# Designing a minibinder for an NTR domain protein

The surface this binder covers is a patch of strands and loops, where exposed nonpolar groups lie near several positively charged side chains. It belongs to an NTR domain-containing protein from Microcoleaceae, and the sequence shown may be just one domain.

Target sequence: MPPTRPAYACSCVRQSVPNQALADATVVFSGQVTNIGQVKGRLNITFRVDEQWKGDSAQSLVIQTAATTAMCGYPFEVGQTYLVYANRRQGRLQTNQCSRTTLLSQAAEDLSVLSKDIPCKGWKAES

Starting binder, a helical protein of 84 residues: DERRLRREFVEELARAYLAAKARNGSLSYDEFVRTIAPRVARRMSPRQAGSHLLSDLNSPEEIAAAFPGVWDDFFDAVDRLEAQ

In silico complex, binder last:
Amino acid sequence: MPPTRPAYACSCVRQSVPNQALADATVVFSGQVTNIGQVKGRLNITFRVDEQWKGDSAQSLVIQTAATTAMCGYPFEVGQTYLVYANRRQGRLQTNQCSRTTLLSQAAEDLSVLSKDIPCKGWKAES
Amino acid sequence: DERRLRREFVEELARAYLAAKARNGSLSYDEFVRTIAPRVARRMSPRQAGSHLLSDLNSPEEIAAAFPGVWDDFFDAVDRLEAQ
Repeated sequence: MPPTRPAYACSCVRQSVPNQALADATVVFSGQVTNIGQVKGRLNITFRVDEQWKGDSAQSLVIQTAATTAMCGYPFEVGQTYLVYANRRQGRLQTNQCSRTTLLSQAAEDLSVLSKDIPCKGWKAES
Repeated sequence: DERRLRREFVEELARAYLAAKARNGSLSYDEFVRTIAPRVARRMSPRQAGSHLLSDLNSPEEIAAAFPGVWDDFFDAVDRLEAQ
């Protein structure tokens, strides 16, 4: 008999692999949260950008997410560093719990895919 | 089709929120999505069995699972309606 599939909640059933998430996103970056402001039912999360893989170069970005996890908002904390995949919607950059956004410390697989800083290896003649 | 149902559902959610907020100025988004939004889904589902895509949605999490991105669309719709 086929296995029973679990019921789904706010979280997506499947996350995109990192290459697909990069392709779908408007911006992809790592950065530390410096401020969280609330505007109605949304939070404006201000990041100091550490590294950026997609989007226009910026030292600071504001990303929106829903103010409550009941609406799939991502629960950012000031002072923590995240890898963020954000999409532009209605002129605003936003993310949620269904994206690959996560603590940078938990993003090793994503970082290995996103890295493009491996230098061309020189070799040394030895004999 | 499903795109039209999604658009109509988002619009109905936004209008229901604004109407409920007008009657209860202290209504929070969390209270709305947990208490009123499932009622909107039930009201919009067809009464015919087997075609009720909205009939089993009793929480904001279930609504989001059935309609990925719906809460972002909801905020956009509320903003548009408030700007009018």

All structures and outcomes here are computed, and no affinity measurement backs them. Mutations are always in the binder, and each design is made from, and compared with, the running best.

## Helix 2 and the loop at the target's Thr68

What does D30E do in helix 2, where Asp30 only grazes the target's Thr68 and Ala70?

Prediction: It is expected to enhance affinity, and this design becomes the running best. Glu30 hydrogen-bonds to Thr68 and rests against Ala70, probably because its extra methylene brings the same charge within reach.

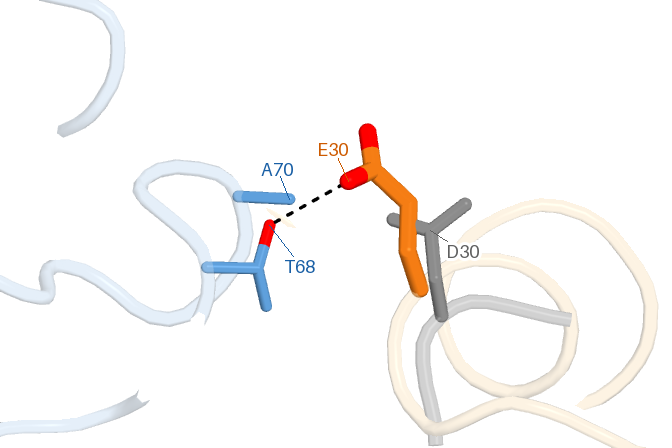
D30E beside the target's Thr68 and Ala70, with the old side chain gray, the new one orange and target residues blue. The close-ups each come from a single predicted structure, whose polar contacts are dashed; some don't hold up in repeat predictions, and the text doesn't count them.

## Helix 4 and its neighbors

How do E61F, D72S and D76L fare together? Glu61 in helix 3 touches the target's Ala9. In helix 4, Asp72 contacts the target's Arg89 and hydrogen-bonds to Asn96, while Asp76 forms salt bridges with Arg42 and Arg92 and touches Gln90.

Prediction: The trio is expected to reduce affinity sharply and is dropped. No reliable bound structure emerges. Removing so much negative charge may hurt on a basic surface, but no single mutation can be blamed.

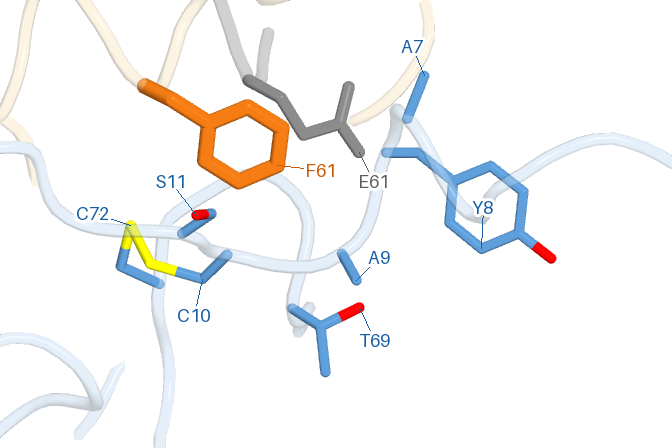
E61F near the target's Tyr8, Ala9, Cys10 and Ser11.

What about Y29S, D73W and F75T? Tyr29 lies against the target's Gly41 and Met71, Asp73 pairs with its Arg89, and Phe75 covers its Gly41, Arg42, Ala66 and Met71.

Prediction: A large reduction in affinity is expected, so the running best stands. The binder finds no convincing position, plausibly because small polar residues replace aromatic packing just as a salt bridge is removed.

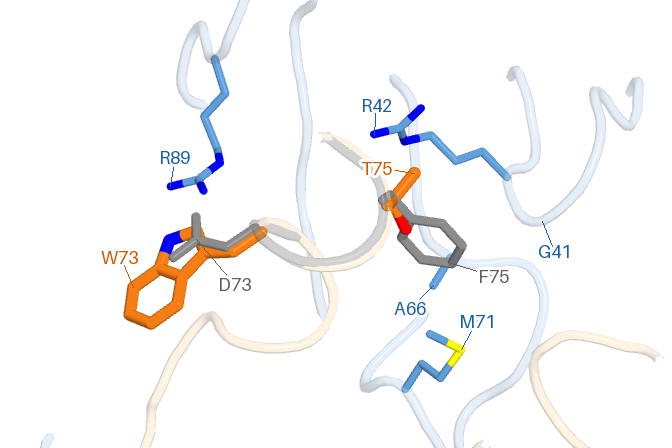
F75T and D73W laid onto the earlier design's pose, with the target's Arg42, Met71 and Arg89.

Do F74I, F75L and D76E change the picture? Phe74 touches the target's Met71, Phe75 covers the patch beside it, and Asp76 pairs with the target's Arg42 and Arg92.

Prediction: This set is also expected to reduce affinity greatly and is discarded. The modelled complex is uncertain. Charge and hydrophobic character are preserved, which suggests that shape matters somewhere among these positions.

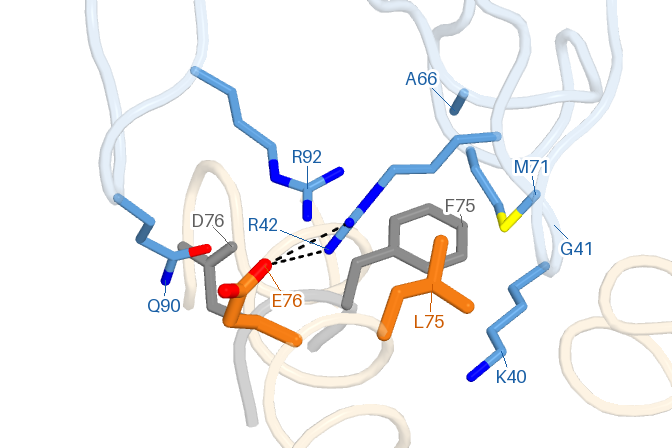
D76E and F75L near the target's Arg42, Met71, Gln90 and Arg92.

## Helix 3 and the edges of the patch

What follows from E61P and P68R, given that Glu61 touches the target's Ala9 and the loop residue Pro68 has no lasting contact?

Prediction: They are expected to reduce affinity and are not kept. Pro61 makes no stable contact, Arg68 merely brushes the target's Arg89, and the binder shifts. Asp72 gains a backbone hydrogen bond to the target's Arg42, but Glu30 loses its bond to Thr68 and Pro60 leaves Ala70. Moving a proline may alter the backbone enough to explain this.

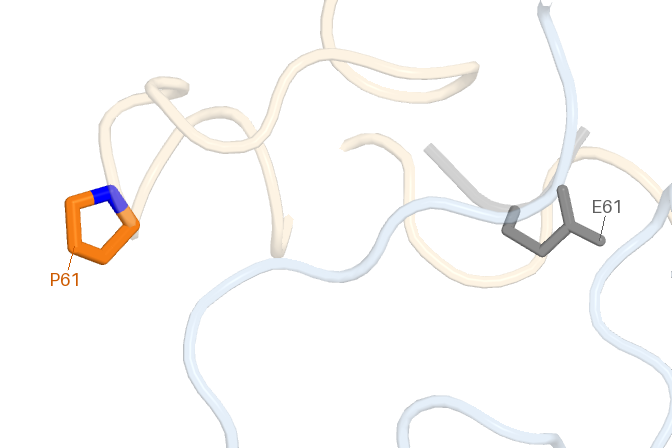
E61P, with the old binder laid onto the new pose and no target residue close enough to draw.

Does E30Q matter, when Glu30 hydrogen-bonds to the target's Thr68 and touches Ala70?

Prediction: This lone mutation is expected to reduce affinity severely, and Glu30 stays. No dependable pose remains. Glutamine has the same reach but no charge, so the carboxylate seems important at this stage.

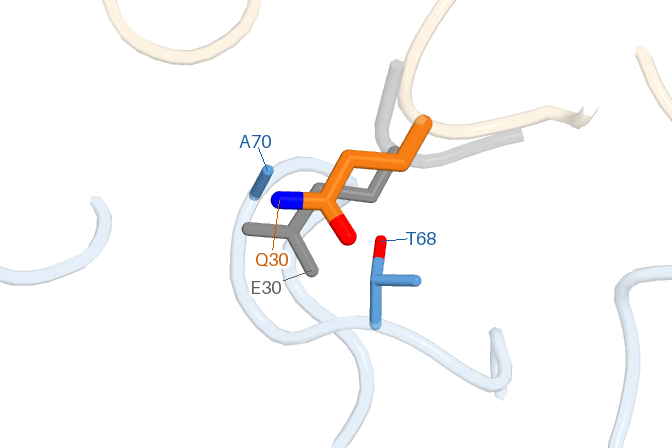
E30Q beside the target's Thr68 and Ala70.

What does A65R do in helix 3, where Ala65 sits against the target's Ser11?

Prediction: Affinity is expected to stay about the same, as does the running best. Arg65 touches Ser11 and reaches the target's Val13, but this peripheral contact apparently adds little.

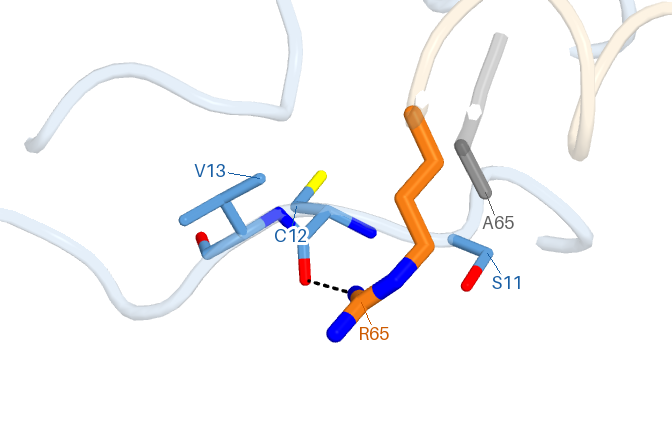
A65R with the target's Ser11, Cys12 and Val13.

## Around the target's Asn96 and Met71

How does the binder take D72Q, with Asp72 touching the target's Arg89 and hydrogen-bonding to Asn96?

Prediction: Expected affinity is greatly reduced, so Asp72 is retained. The binder has no well-defined placement. This site likely needs a short acid, although length and charge change together here.

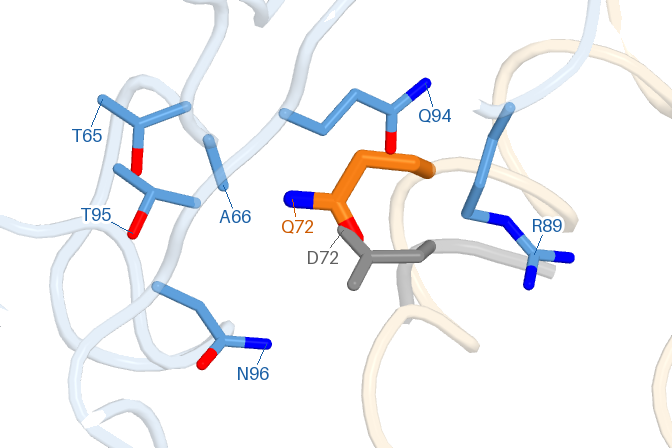
D72Q near the target's Arg89, Gln94 and Asn96.

What happens with Y29K and V33A in helix 2? Tyr29 touches the target's Gly41 and Met71, and Val33 also meets Met71.

Prediction: The pair is expected to reduce affinity and is set aside. Lys29 hydrogen-bonds to the backbone of the target's Lys40 and Ala33 still touches Met71, but Glu30 loses its bond to Thr68. Thinner nonpolar cover over the methionine is a likely cost.

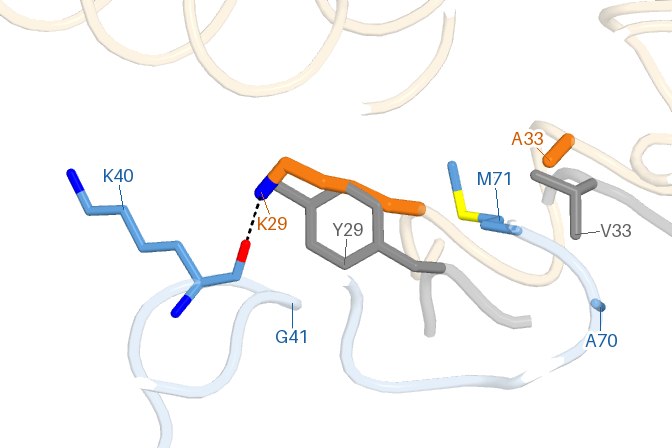
Y29K and V33A with the target's Lys40, Gly41, Ala70 and Met71.

Where do D72S, F74V and F75I lead? Asp72 bonds to the target's Asn96, and both phenylalanines contact its Met71.

Prediction: They are expected to reduce affinity steeply and go no further. No trustworthy complex forms. Losing Asp72 could be enough, and beta-branched valine and isoleucine are also less at home in a helix.

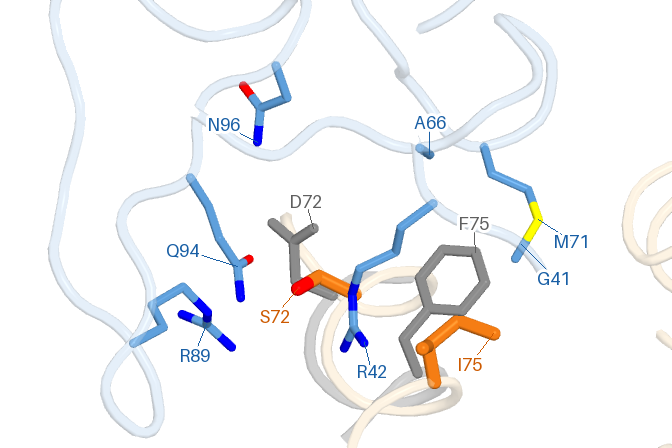
F75I and D72S laid onto the earlier design's pose, with the target's Arg42, Met71 and Asn96.

## Helix 4 across the target's strands

What comes of F75L with D76Y? Phe75 covers the target's Gly41, Arg42, Ala66 and Met71, while Asp76 pairs with Arg42 and Arg92 and touches Gln90.

Prediction: Together they are expected to enhance affinity greatly, giving a new running best. Leu75 covers the same residues, and its backbone hydrogen-bonds to Arg42. Tyr76 keeps the Gln90 contact without the salt bridges. Leucine may fit more snugly, but the credit cannot be divided. Its earlier poor showing probably reflects its companions, F74I and D76E.

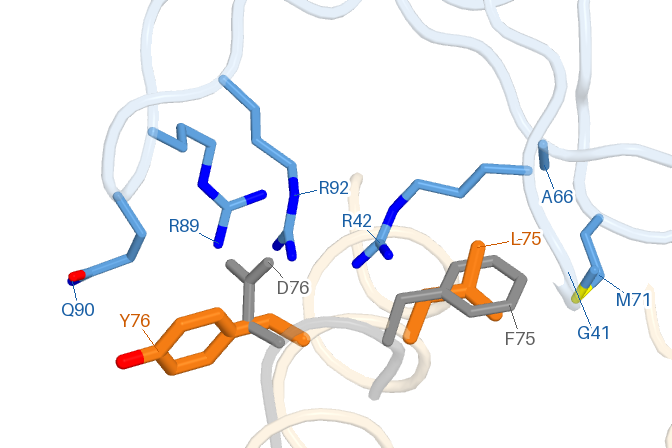
F75L and D76Y with the target's Arg42, Met71, Gln90 and Arg92.

And W71I with D72Y? Trp71 rests on the target's Met71, and Asp72 now hydrogen-bonds to its Gln94 and Asn96.

Prediction: A major reduction in affinity is expected, and neither is adopted. The pose becomes unreliable, perhaps because isoleucine offers less surface than tryptophan while tyrosine crowds a polar site.

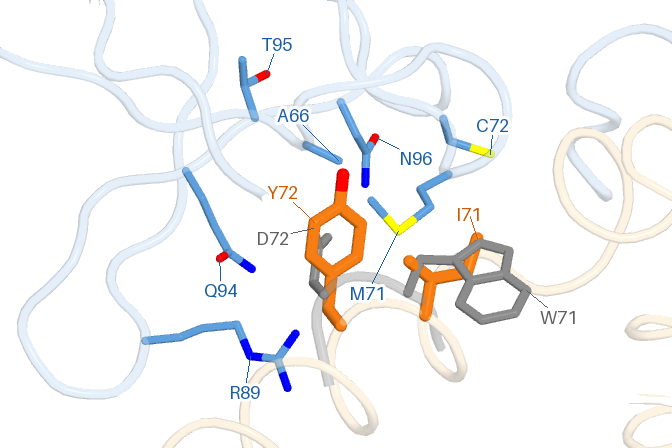
D72Y and W71I laid onto the earlier design's pose, with the target's Met71, Gln94 and Asn96.

What is the effect of P68K and Y76H, where Pro68 skims the target's Val13 and Tyr76 lies against its Gln90?

Prediction: These are expected to reduce affinity strongly, leaving the running best in place. No credible pose is found, and these modest contacts hardly explain why. The proline may help shape the loop before helix 4.

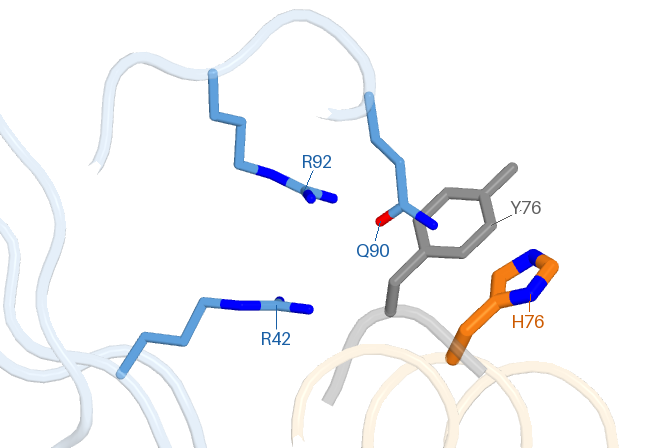
Y76H near the target's Arg42, Gln90 and Arg92.

How about D56N and D72H? Asp56, in a loop, has no regular target contact, whereas Asp72 bonds to the target's Gln94 and Asn96.

Prediction: The combination is expected to reduce affinity heavily and is abandoned. The binder's placement is again uncertain. D72H is the likelier cause, since every design lacking Asp72 fares similarly.

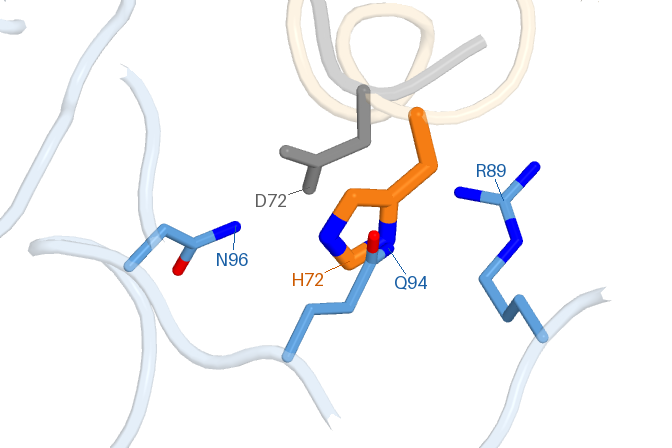
D72H laid onto the earlier design's pose, with the target's Arg89, Gln94 and Asn96.

## The target's Ala70 loop and its surroundings

What do R34Y, A65R and Y76D do together? Arg34 in helix 2 scarcely reaches the target's Ala70, Ala65 touches its Ser11, and Tyr76 touches its Gln90.

Prediction: They are expected to enhance affinity, and all three enter the running best. Tyr34 settles against Ala70, Arg65 hydrogen-bonds to Ser11, and Asp76 forms salt bridges with the target's Arg42 and Arg89. These gains seem to outweigh Glu30 losing its bond to Thr68 and Asp72 its packing against Gln94. A65R alone was neutral earlier, and no mutation can claim the gain individually.

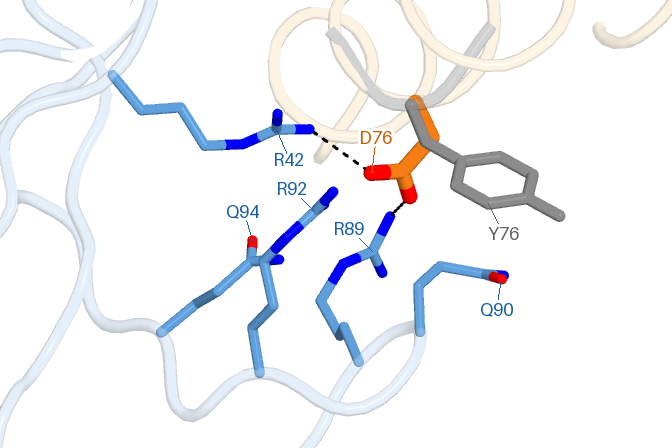
Y76D with the target's Arg42, Arg89, Gln90 and Arg92.

What does V33M do, where Val33 touches the target's Met71?

Prediction: It is expected to reduce affinity by a wide margin, so valine stays. Met33 contacts both Ala70 and Met71, and Asp76 gains a salt bridge to the target's Arg92. However, Tyr34 leaves Ala70 and Asp72 loses its bond to Asn96, suggesting that the longer side chain displaces useful contacts.

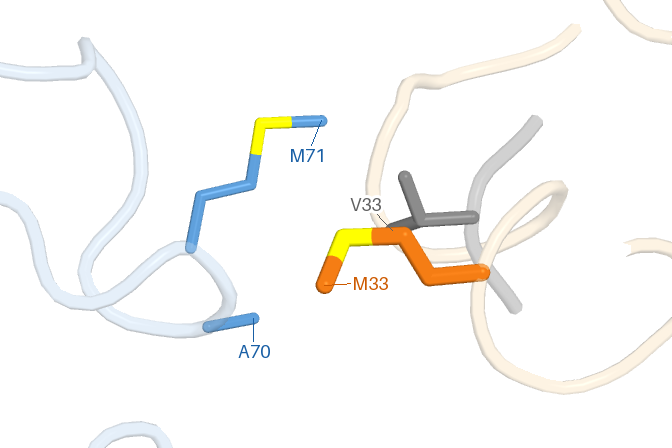
V33M beside the target's Ala70 and Met71.

## The whole interface

The best design overall carries D30E, R34Y, A65R and F75L, with Asp76 restored. Its interface is confidently modelled, and its predicted affinity is far above that of the start.

Final sequence: DERRLRREFVEELARAYLAAKARNGSLSYEEFVYTIAPRVARRMSPRQAGSHLLSDLNSPEEIARAFPGVWDDFLDAVDRLEAQ

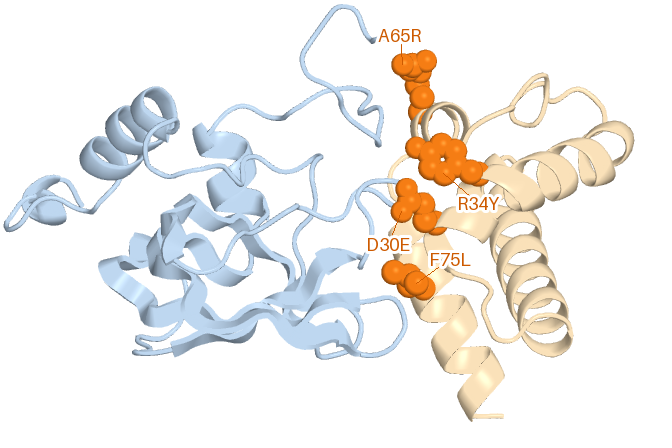
The final complex, with the target pale blue, the binder pale orange and side chains that differ from the start as orange spheres.

The predictions favor nonpolar cover around the target's Met71, supplied by the binder's Tyr29, Val33, Trp71, Phe74 and Leu75, with Tyr34 and Pro60 against the target's Ala70. Size matters, as position 33 does best with compact valine.

They also favor acids facing the target's basic residues: Asp73 toward Arg89, Asp76 toward Arg42 and Arg89, Asp79 toward Arg42 and Arg92, and Glu82 toward Lys40. Position 76 can also take tyrosine alongside Leu75. The binder's Asp72, bonded to the target's Asn96, is the polar residue with the strongest case for keeping. Glutamate is preferred at 30, though it has no steady contact in the final model. At the edge, the binder's Glu61 and Arg65 meet the target's loop from Ala9 to Ser11.

The predictions argue against replacing Asp72, neutralizing Glu30 or lengthening Val33. Shrinking the aromatics at 29, 71 and 74 or replacing Pro68 also looks risky, although that evidence comes only from combined mutations.